# Mutations in a nanobody designed against a DUF982 protein

The target was a DUF982 domain-containing protein from Phyllobacterium zundukense, and the sequence used may represent one domain of it. The site was a mostly helical surface, flanked by loops, on which exposed hydrophobic side chains lay among glutamates.

Target sequence: MRNRPFPYVTIMTERVGRMHNVSSVEEAAEWLVMYWPRKHGEKLEAARRACLDCLEGTVTCTAARDAFIDAAKEADIYIRQQKV

The binder was a nanobody (VHH) of 118 residues, numbered here sequentially along the chain and not by an antibody scheme.

Starting sequence: QVQLQESGGGLVQAGGSLRLSCAASAADLSFYSVGWYRQAPGKERAAAAAANIAGKTYAADSVKGRFTISRDNAKNTVYLQMNSLKPEDTAVYYCAALSLRPGLTLYWGQGTQVTVSS

In silico complex, binder last:
């Protein structure tokens, strides 16, 4: 399975949570589907779509990363992103 | 399509241990991200522990250090070892497997009840 890497995005989950660096579209999709702290969200749904589209080759990894960042901000878990 | 069946639930006293099993059929589970979810009465279903294909694990803060997810590829089975159980761990526990294609699909088992008495 091809990996779709991107510059890391740091998120923090739970009230006194660990920071997590998310650095691929596959990892972002796992977070968005399996461990996301909110059940619903407009940006969450958009990020899931963008990750799927990237895995199918129809959008860039940058587009999926940007959507993931927006979802993390919506869920109030965004910390920072890797400087490029 | 992958089919998942949980077992190993039951009644246990606080401080005790249980091991849940999730047997898969119709697909090789080693190609899926897997997880255990739980749903307590009146609560939303939430992830308790998970493992991706590369072996990286996640655990919710409420169970970290007490619950351990593992796989047995020869048996196509995923386990959840639950130690130091508390009454608040009482829930229906579900095994789940994530397929990234098509459609970012999360497949579920039927659930197994865990009840922790005080």
């Amino acid at each position: 399975m091809r990996n779709r890497p991107f510059p890391y995005v740091t998120i923090m989950t739970e009230r006194v949570g660990r920071m997590h660096n998310v650095s691929s579209v596959e990892e972002a999709a796992e977070w968005l589907v399996m461990y996301w702290p909110r059940k619903h969200g407009e940006k969450l749904e958009a990020a899931r779509r963008a990750c799927l589209d990237c895995l199918e080759g129809t959008v860039t990894c940058t587009a999926a990363r940007d959507a993931f960042i927006d979802a993390a901000k919506e869920a109030d878990i965004y910390i920072r992103q890797q400087k490029v | 399509q992958v089919q998942l069946q949980e077992s190993g639930g039951g009644l246990v006293q606080a401080g005790g241990s249980l091991r849940l099993s999730c047997a898969a059929s119709a697909a090789d589970l080693s190609f899926y991200s897997v997880g255990w979810y739980r749903q307590a009465p009146g609560k939303e279903r939430a992830a308790a522990a998970a493992a991706n294909i590369a072996g990286k694990t996640y655990a919710a803060d409420s169970v970290k250090g007490r619950f351990t997810i593992s796989r047995d590829n020869a048996k196509n089975t995923v386990y959840l070892q639950m130690n130091s159980l508390k009454p608040e761990d009482t829930a229906v526990y579900y095994c789940a497997a994530l397929s990234l294609r098509p459609g970012l699909t999360l497949y579920w088992g039927q659930g197994t009840q865990v009840t922790v008495s005080s």

All structures and outcomes below were computed with a structural model, and although plausible, they have not been confirmed by experiment.

In the starting complex, the binder's CDR3 laid L98, L100, L104 and L106 against target helices bearing E26, A29, E30, V33, M34, R48 and L52. Binder S33 hydrogen-bonded to target E30, and framework Y37 to the backbone of target M34. CDR2 reached target E14, E27, W31 and Y35. A script chose each mutation and applied it to the running best, which was initially the starting design.

## R101F

R101F, in CDR3, left the design about level by the score. The arginine had packed against target L55 and donated a hydrogen bond to its backbone. Phenylalanine cannot make that bond, and its ring rested on the neighbouring target E56 instead. The even result suggested that the hydrogen bond was replaceable, but that an aromatic ring offered no net advantage. The starting design remained the running best.

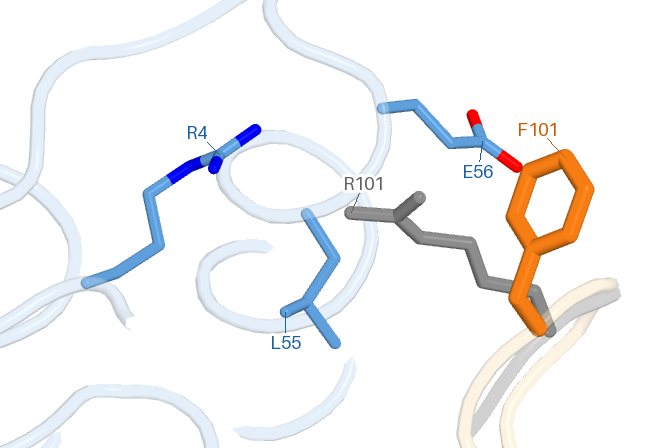
R101F is shown near target R4, L55 and E56, with the old side chain in gray, the new one in orange and target residues in blue. Throughout, dashed lines are the polar contacts of just the one model drawn; only those that persist from model to model count as bonds in the text.

## R101L

The R101L variant was superior to the starting design by the score. Leucine also gave up the backbone hydrogen bond, but unlike phenylalanine it kept the packing against target L55. A compact aliphatic side chain probably suited this hydrophobic partner, without the cost of restraining a long, charged arginine. R101L was carried forward in the new running best.

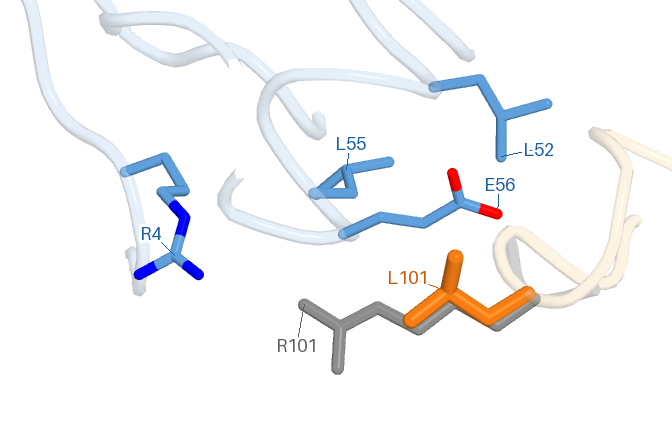
R101L is shown with target R4, L52, L55 and E56.

## V34M

The score did not separate V34M, a mutation in the binder's CDR1, from the running best. Both the valine and the methionine that replaced it only grazed the target's own M34. The longer side chain found no further packing, consistent with a position that contributed little directly to the interface. Valine was retained.

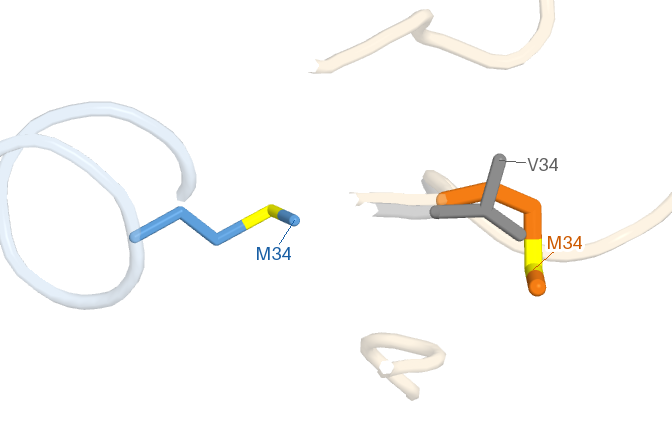
The binder mutation V34M is shown beside the target's M34.

## L106D

With L106D in CDR3, the design was far inferior by the score. The leucine had packed against target V33, whereas the aspartate variant could not be placed on the target with confidence, so its contacts were unknown. A likely cause was that a carboxylate would have to shed water beside a hydrophobic surface that offered no compensating partner. The mutation was discarded.

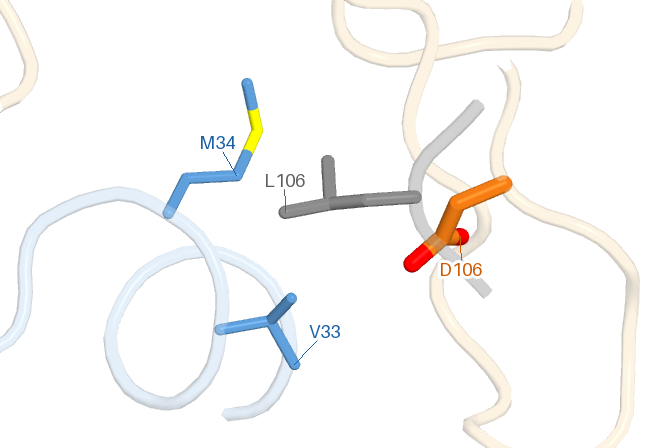
L106D is shown near target V33 and M34, with the variant laid onto the earlier design's pose.

## I53R

I53R, in CDR2, proved comparable to the running best by the score. The isoleucine had made no consistent contact with the target, and the arginine only brushed target M1 and E26. Despite their opposite charges, R53 and E26 formed no salt bridge. Elsewhere, framework E44 lost its packing against target K39. The mutation was not kept.

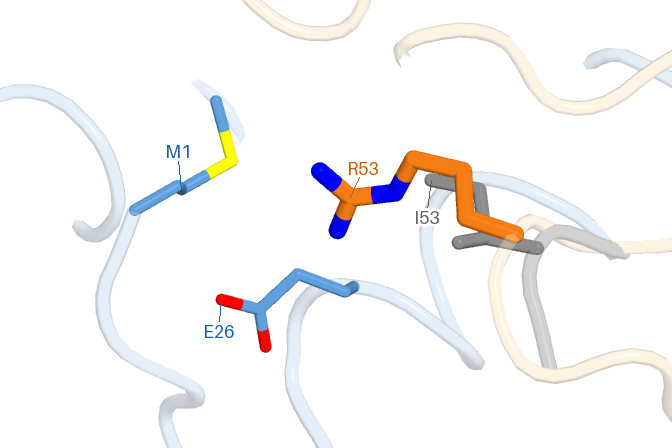
I53R is shown with target M1 and E26.

## K56Q

By the score, the CDR2 mutation K56Q was neither superior nor inferior. The lysine had formed a salt bridge with target E27, which the neutral glutamine approached only lightly. At the same time, binder N52 gained a hydrogen bond and packing with target E30. That gain may have offset the lost charge pair, or the salt bridge may have been worth little to begin with. The running best kept its lysine.

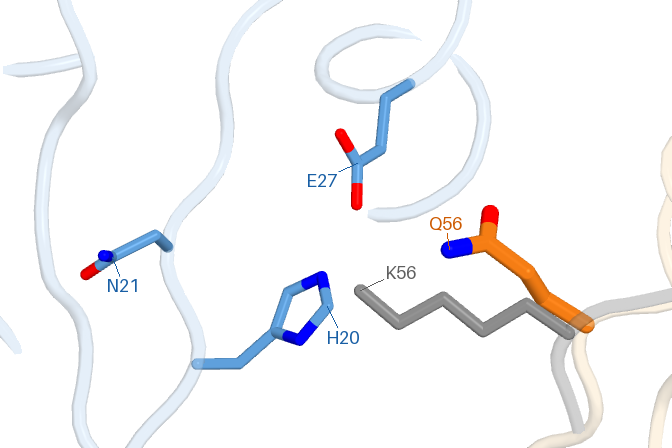
K56Q is shown with target H20, N21 and E27.

## Y58R

Y58R, also in CDR2, yielded a variant roughly equal to the running best by the score. The tyrosine had packed against target W31 and Y35, and the arginine did the same. Its aliphatic stem and flat guanidinium group can both lie against aromatic rings, which may explain the tolerance. The salt bridge between binder K56 and target E27 was lost, and the variant was not adopted.

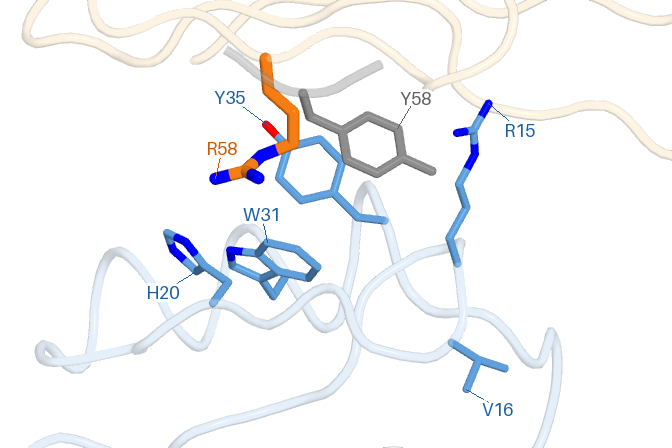
Y58R is shown with target R15, V16, H20, W31 and Y35.

## L100I

The L100I variant, altered in CDR3, was inferior by the score. Leucine had packed against target E26, and isoleucine kept that contact while adding one with target L55, so the contacts alone did not explain the result. Isoleucine branches closer to the backbone than leucine and may have constrained the loop unfavorably. Leucine stayed in place.

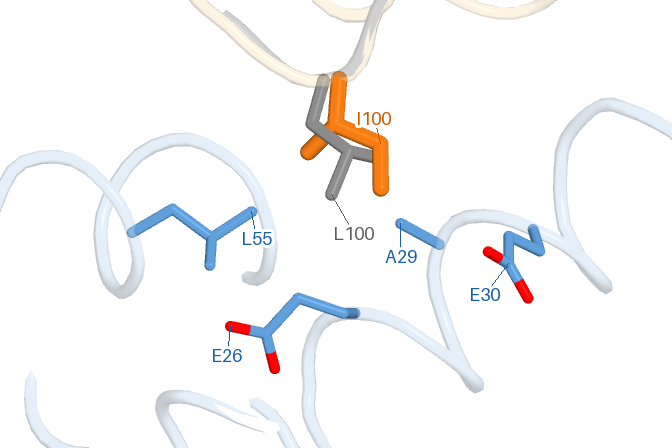
L100I is shown with target E26, A29, E30 and L55.

## K56L

Mutating CDR2 with K56L made the design inferior by the score. The salt bridge to target E27 disappeared, and the leucine only skimmed target H20 and E27. Framework K64 also came near the like-charged target R15. Because glutamine had been tolerated here, loss of the positive charge was probably not the whole cause. A polar side chain appeared to suit this position beside a glutamate better than a hydrophobic one, and K56 was retained.

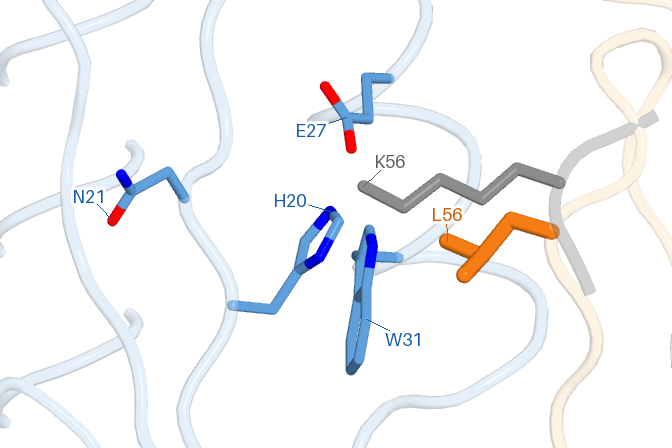
K56L is shown with target H20, N21, E27 and W31.

## L101K

L101K, in CDR3, was inferior to the running best by the score. The leucine had packed against target L55, whereas the lysine settled on no target residue, even with the acidic E56 nearby. Together with the arginine and phenylalanine results, this suggested that aliphatic packing on L55 counted for more here than positive charge or bulk. L101 was kept.

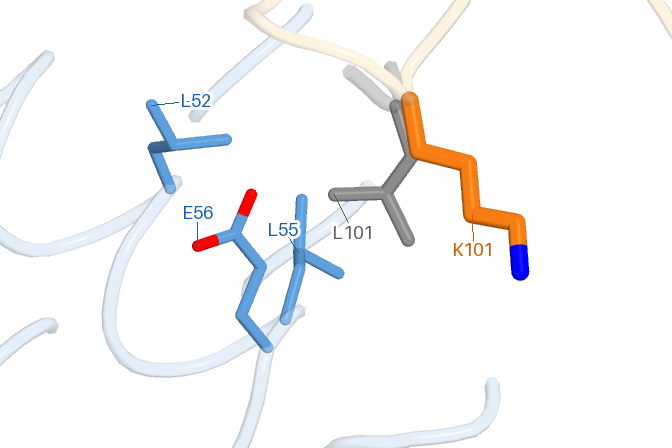
L101K is shown with target L52, L55 and E56.

## L100P

Introducing L100P into CDR3 gave a design that was far inferior by the score. The packing against target E26 was lost, and proline made only glancing contact with target L52 and L55. Binder Y58 and the backbone of binder D61 each gained a hydrogen bond to target E14, but these did not make up the difference. Proline restricts the backbone and lacks an amide hydrogen, so, like isoleucine but more severely, it may have disturbed the loop's shape. The running best was unchanged.

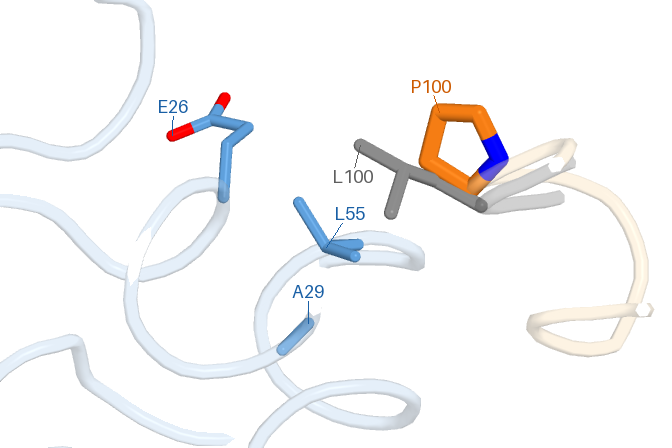
L100P is shown with target E26, A29 and L55.

## S33K

The CDR1 variant S33K was far inferior by the score. Serine had hydrogen-bonded to target E30 and packed against it, while the lysine variant gave no reliable model of the complex. Placing a positive charge near a glutamate might seem favorable, but the short serine already reached E30, and lysine was probably too long for the space. The mutation was dropped.

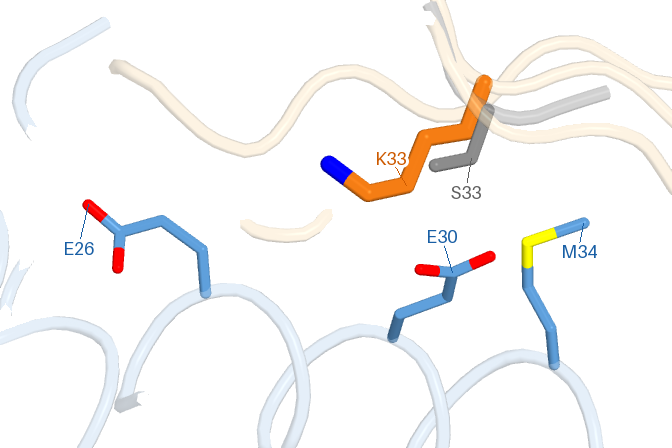
S33K is shown with target E26, E30 and M34.

## L106I

By the score, L106I in CDR3 was inferior to the running best. Isoleucine did not reproduce the leucine's packing against target V33 and made only marginal contact with target M34. The two isomers are similarly hydrophobic, so this position appeared to need leucine's shape as well as the nonpolar character that aspartate had lacked. L106 remained.

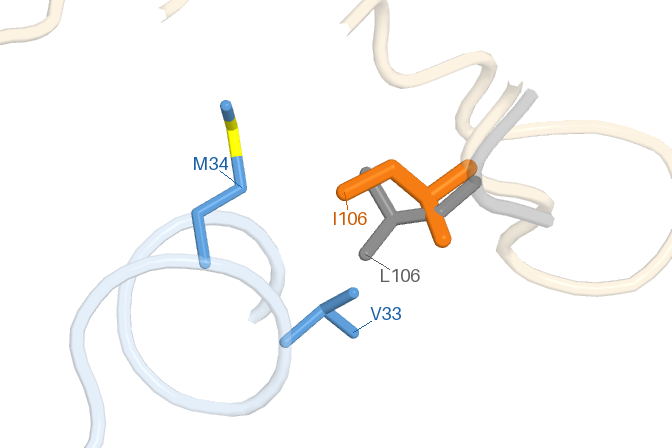
L106I is shown with target V33 and M34.

## S33T

The CDR1 mutation S33T produced a variant superior by the score. Threonine preserved the serine's hydrogen bond and packing with target E30 and added packing against target M34. Elsewhere, binder N52 gained a hydrogen bond and packing with E30, and binder L100 came to rest on target L55, while framework E44 lost its packing against target K39. Unlike lysine, threonine kept a short reach and a hydroxyl, and its extra methyl group plausibly filled a small gap beside the methionine. S33T joined R101L in the running best.

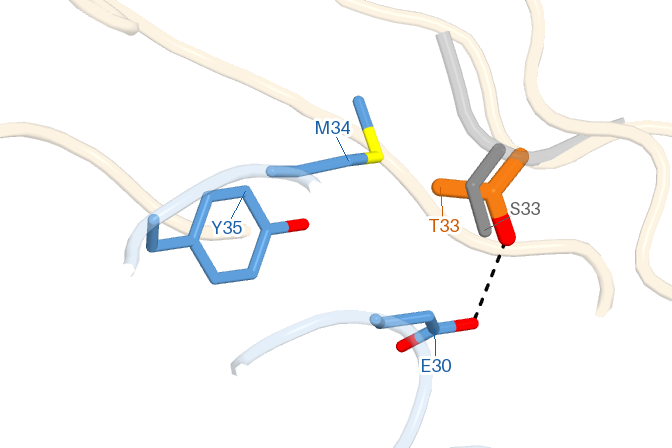
S33T is shown with target E30, M34 and Y35.

## I53R in the design carrying T33

Applied to the updated running best, I53R again made no appreciable difference by the score. The isoleucine in CDR2 still lacked a steady partner, and the arginine made only slight contact with target E26. Similar results in two backgrounds suggested that the position lay too far toward the edge of the interface for this charge to matter. Isoleucine was retained.

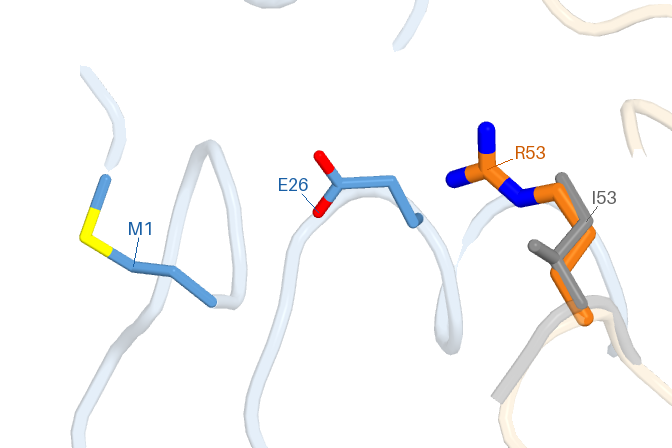
I53R is shown with target M1 and E26.

## A50F

A50F, in CDR2, was inferior to the running best by the score. Alanine had packed against target Y35 alone, whereas phenylalanine reached target W31, M34 and Y35. However, binder N52 lost both its hydrogen bond and its packing with target E30. The large ring may have wedged the surfaces apart enough to cost more than its added contacts provided. The mutation was not carried forward.

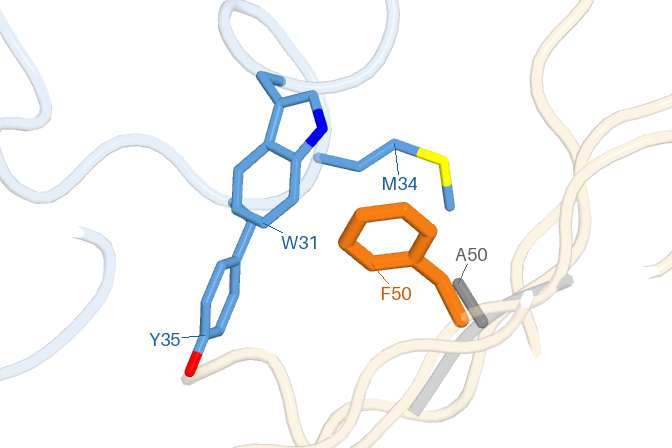
A50F is shown with target W31, M34 and Y35.

## The final design and what the predictions favor

The best design overall carried S33T and R101L. It was far superior to the starting design by the score, and its interface was predicted with moderate confidence.

Final sequence: QVQLQESGGGLVQAGGSLRLSCAASAADLSFYTVGWYRQAPGKERAAAAAANIAGKTYAADSVKGRFTISRDNAKNTVYLQMNSLKPEDTAVYYCAALSLLPGLTLYWGQGTQVTVSS

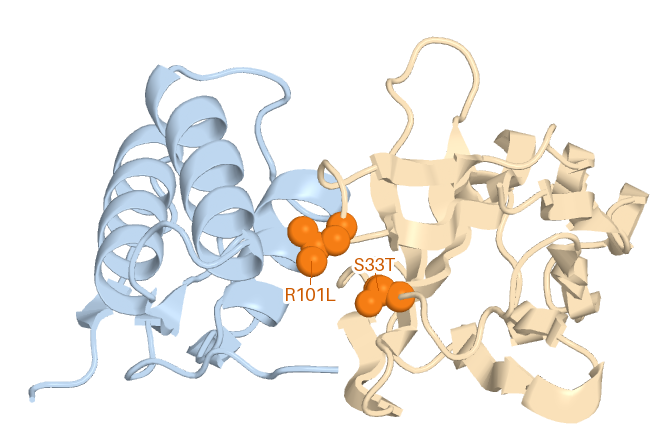
The whole final complex is shown with the target in pale blue, the binder in pale orange and the side chains that differ from the start as orange spheres.

The predictions favored covering the target's hydrophobic helical surface with CDR3 leucines. Binder L98 lay on target E30, V33 and M34, and L104 on V33, R48 and L52, although neither position was varied. Leucine was the best residue tried at binder position 100 (against target E26 and L55), at 101 (against L55 and E56) and at 106 (against V33 and M34).

Beside target E30 and M34, the model preferred a small hydroxyl-bearing side chain at binder position 33, with threonine ahead of serine. Binder N52 supplied another hydrogen bond to E30, and Y37 one to the backbone of M34. Near target W31 and Y35, it favored alanine over phenylalanine at binder position 50 and accepted tyrosine or arginine at 58. Position 56, facing target E27, accepted lysine or glutamine, and the mutations tried at binder positions 34 and 53 made little difference.

The predictions argued against isoleucine at binder positions 100 and 106, proline at 100, aspartate at 106, lysine at 33 or 101, and leucine at 56. Although the site was rich in glutamates, no added positive charge improved the design. It favored well-fitted aliphatic side chains on the helices, together with short hydrogen-bond donors directed at target E30.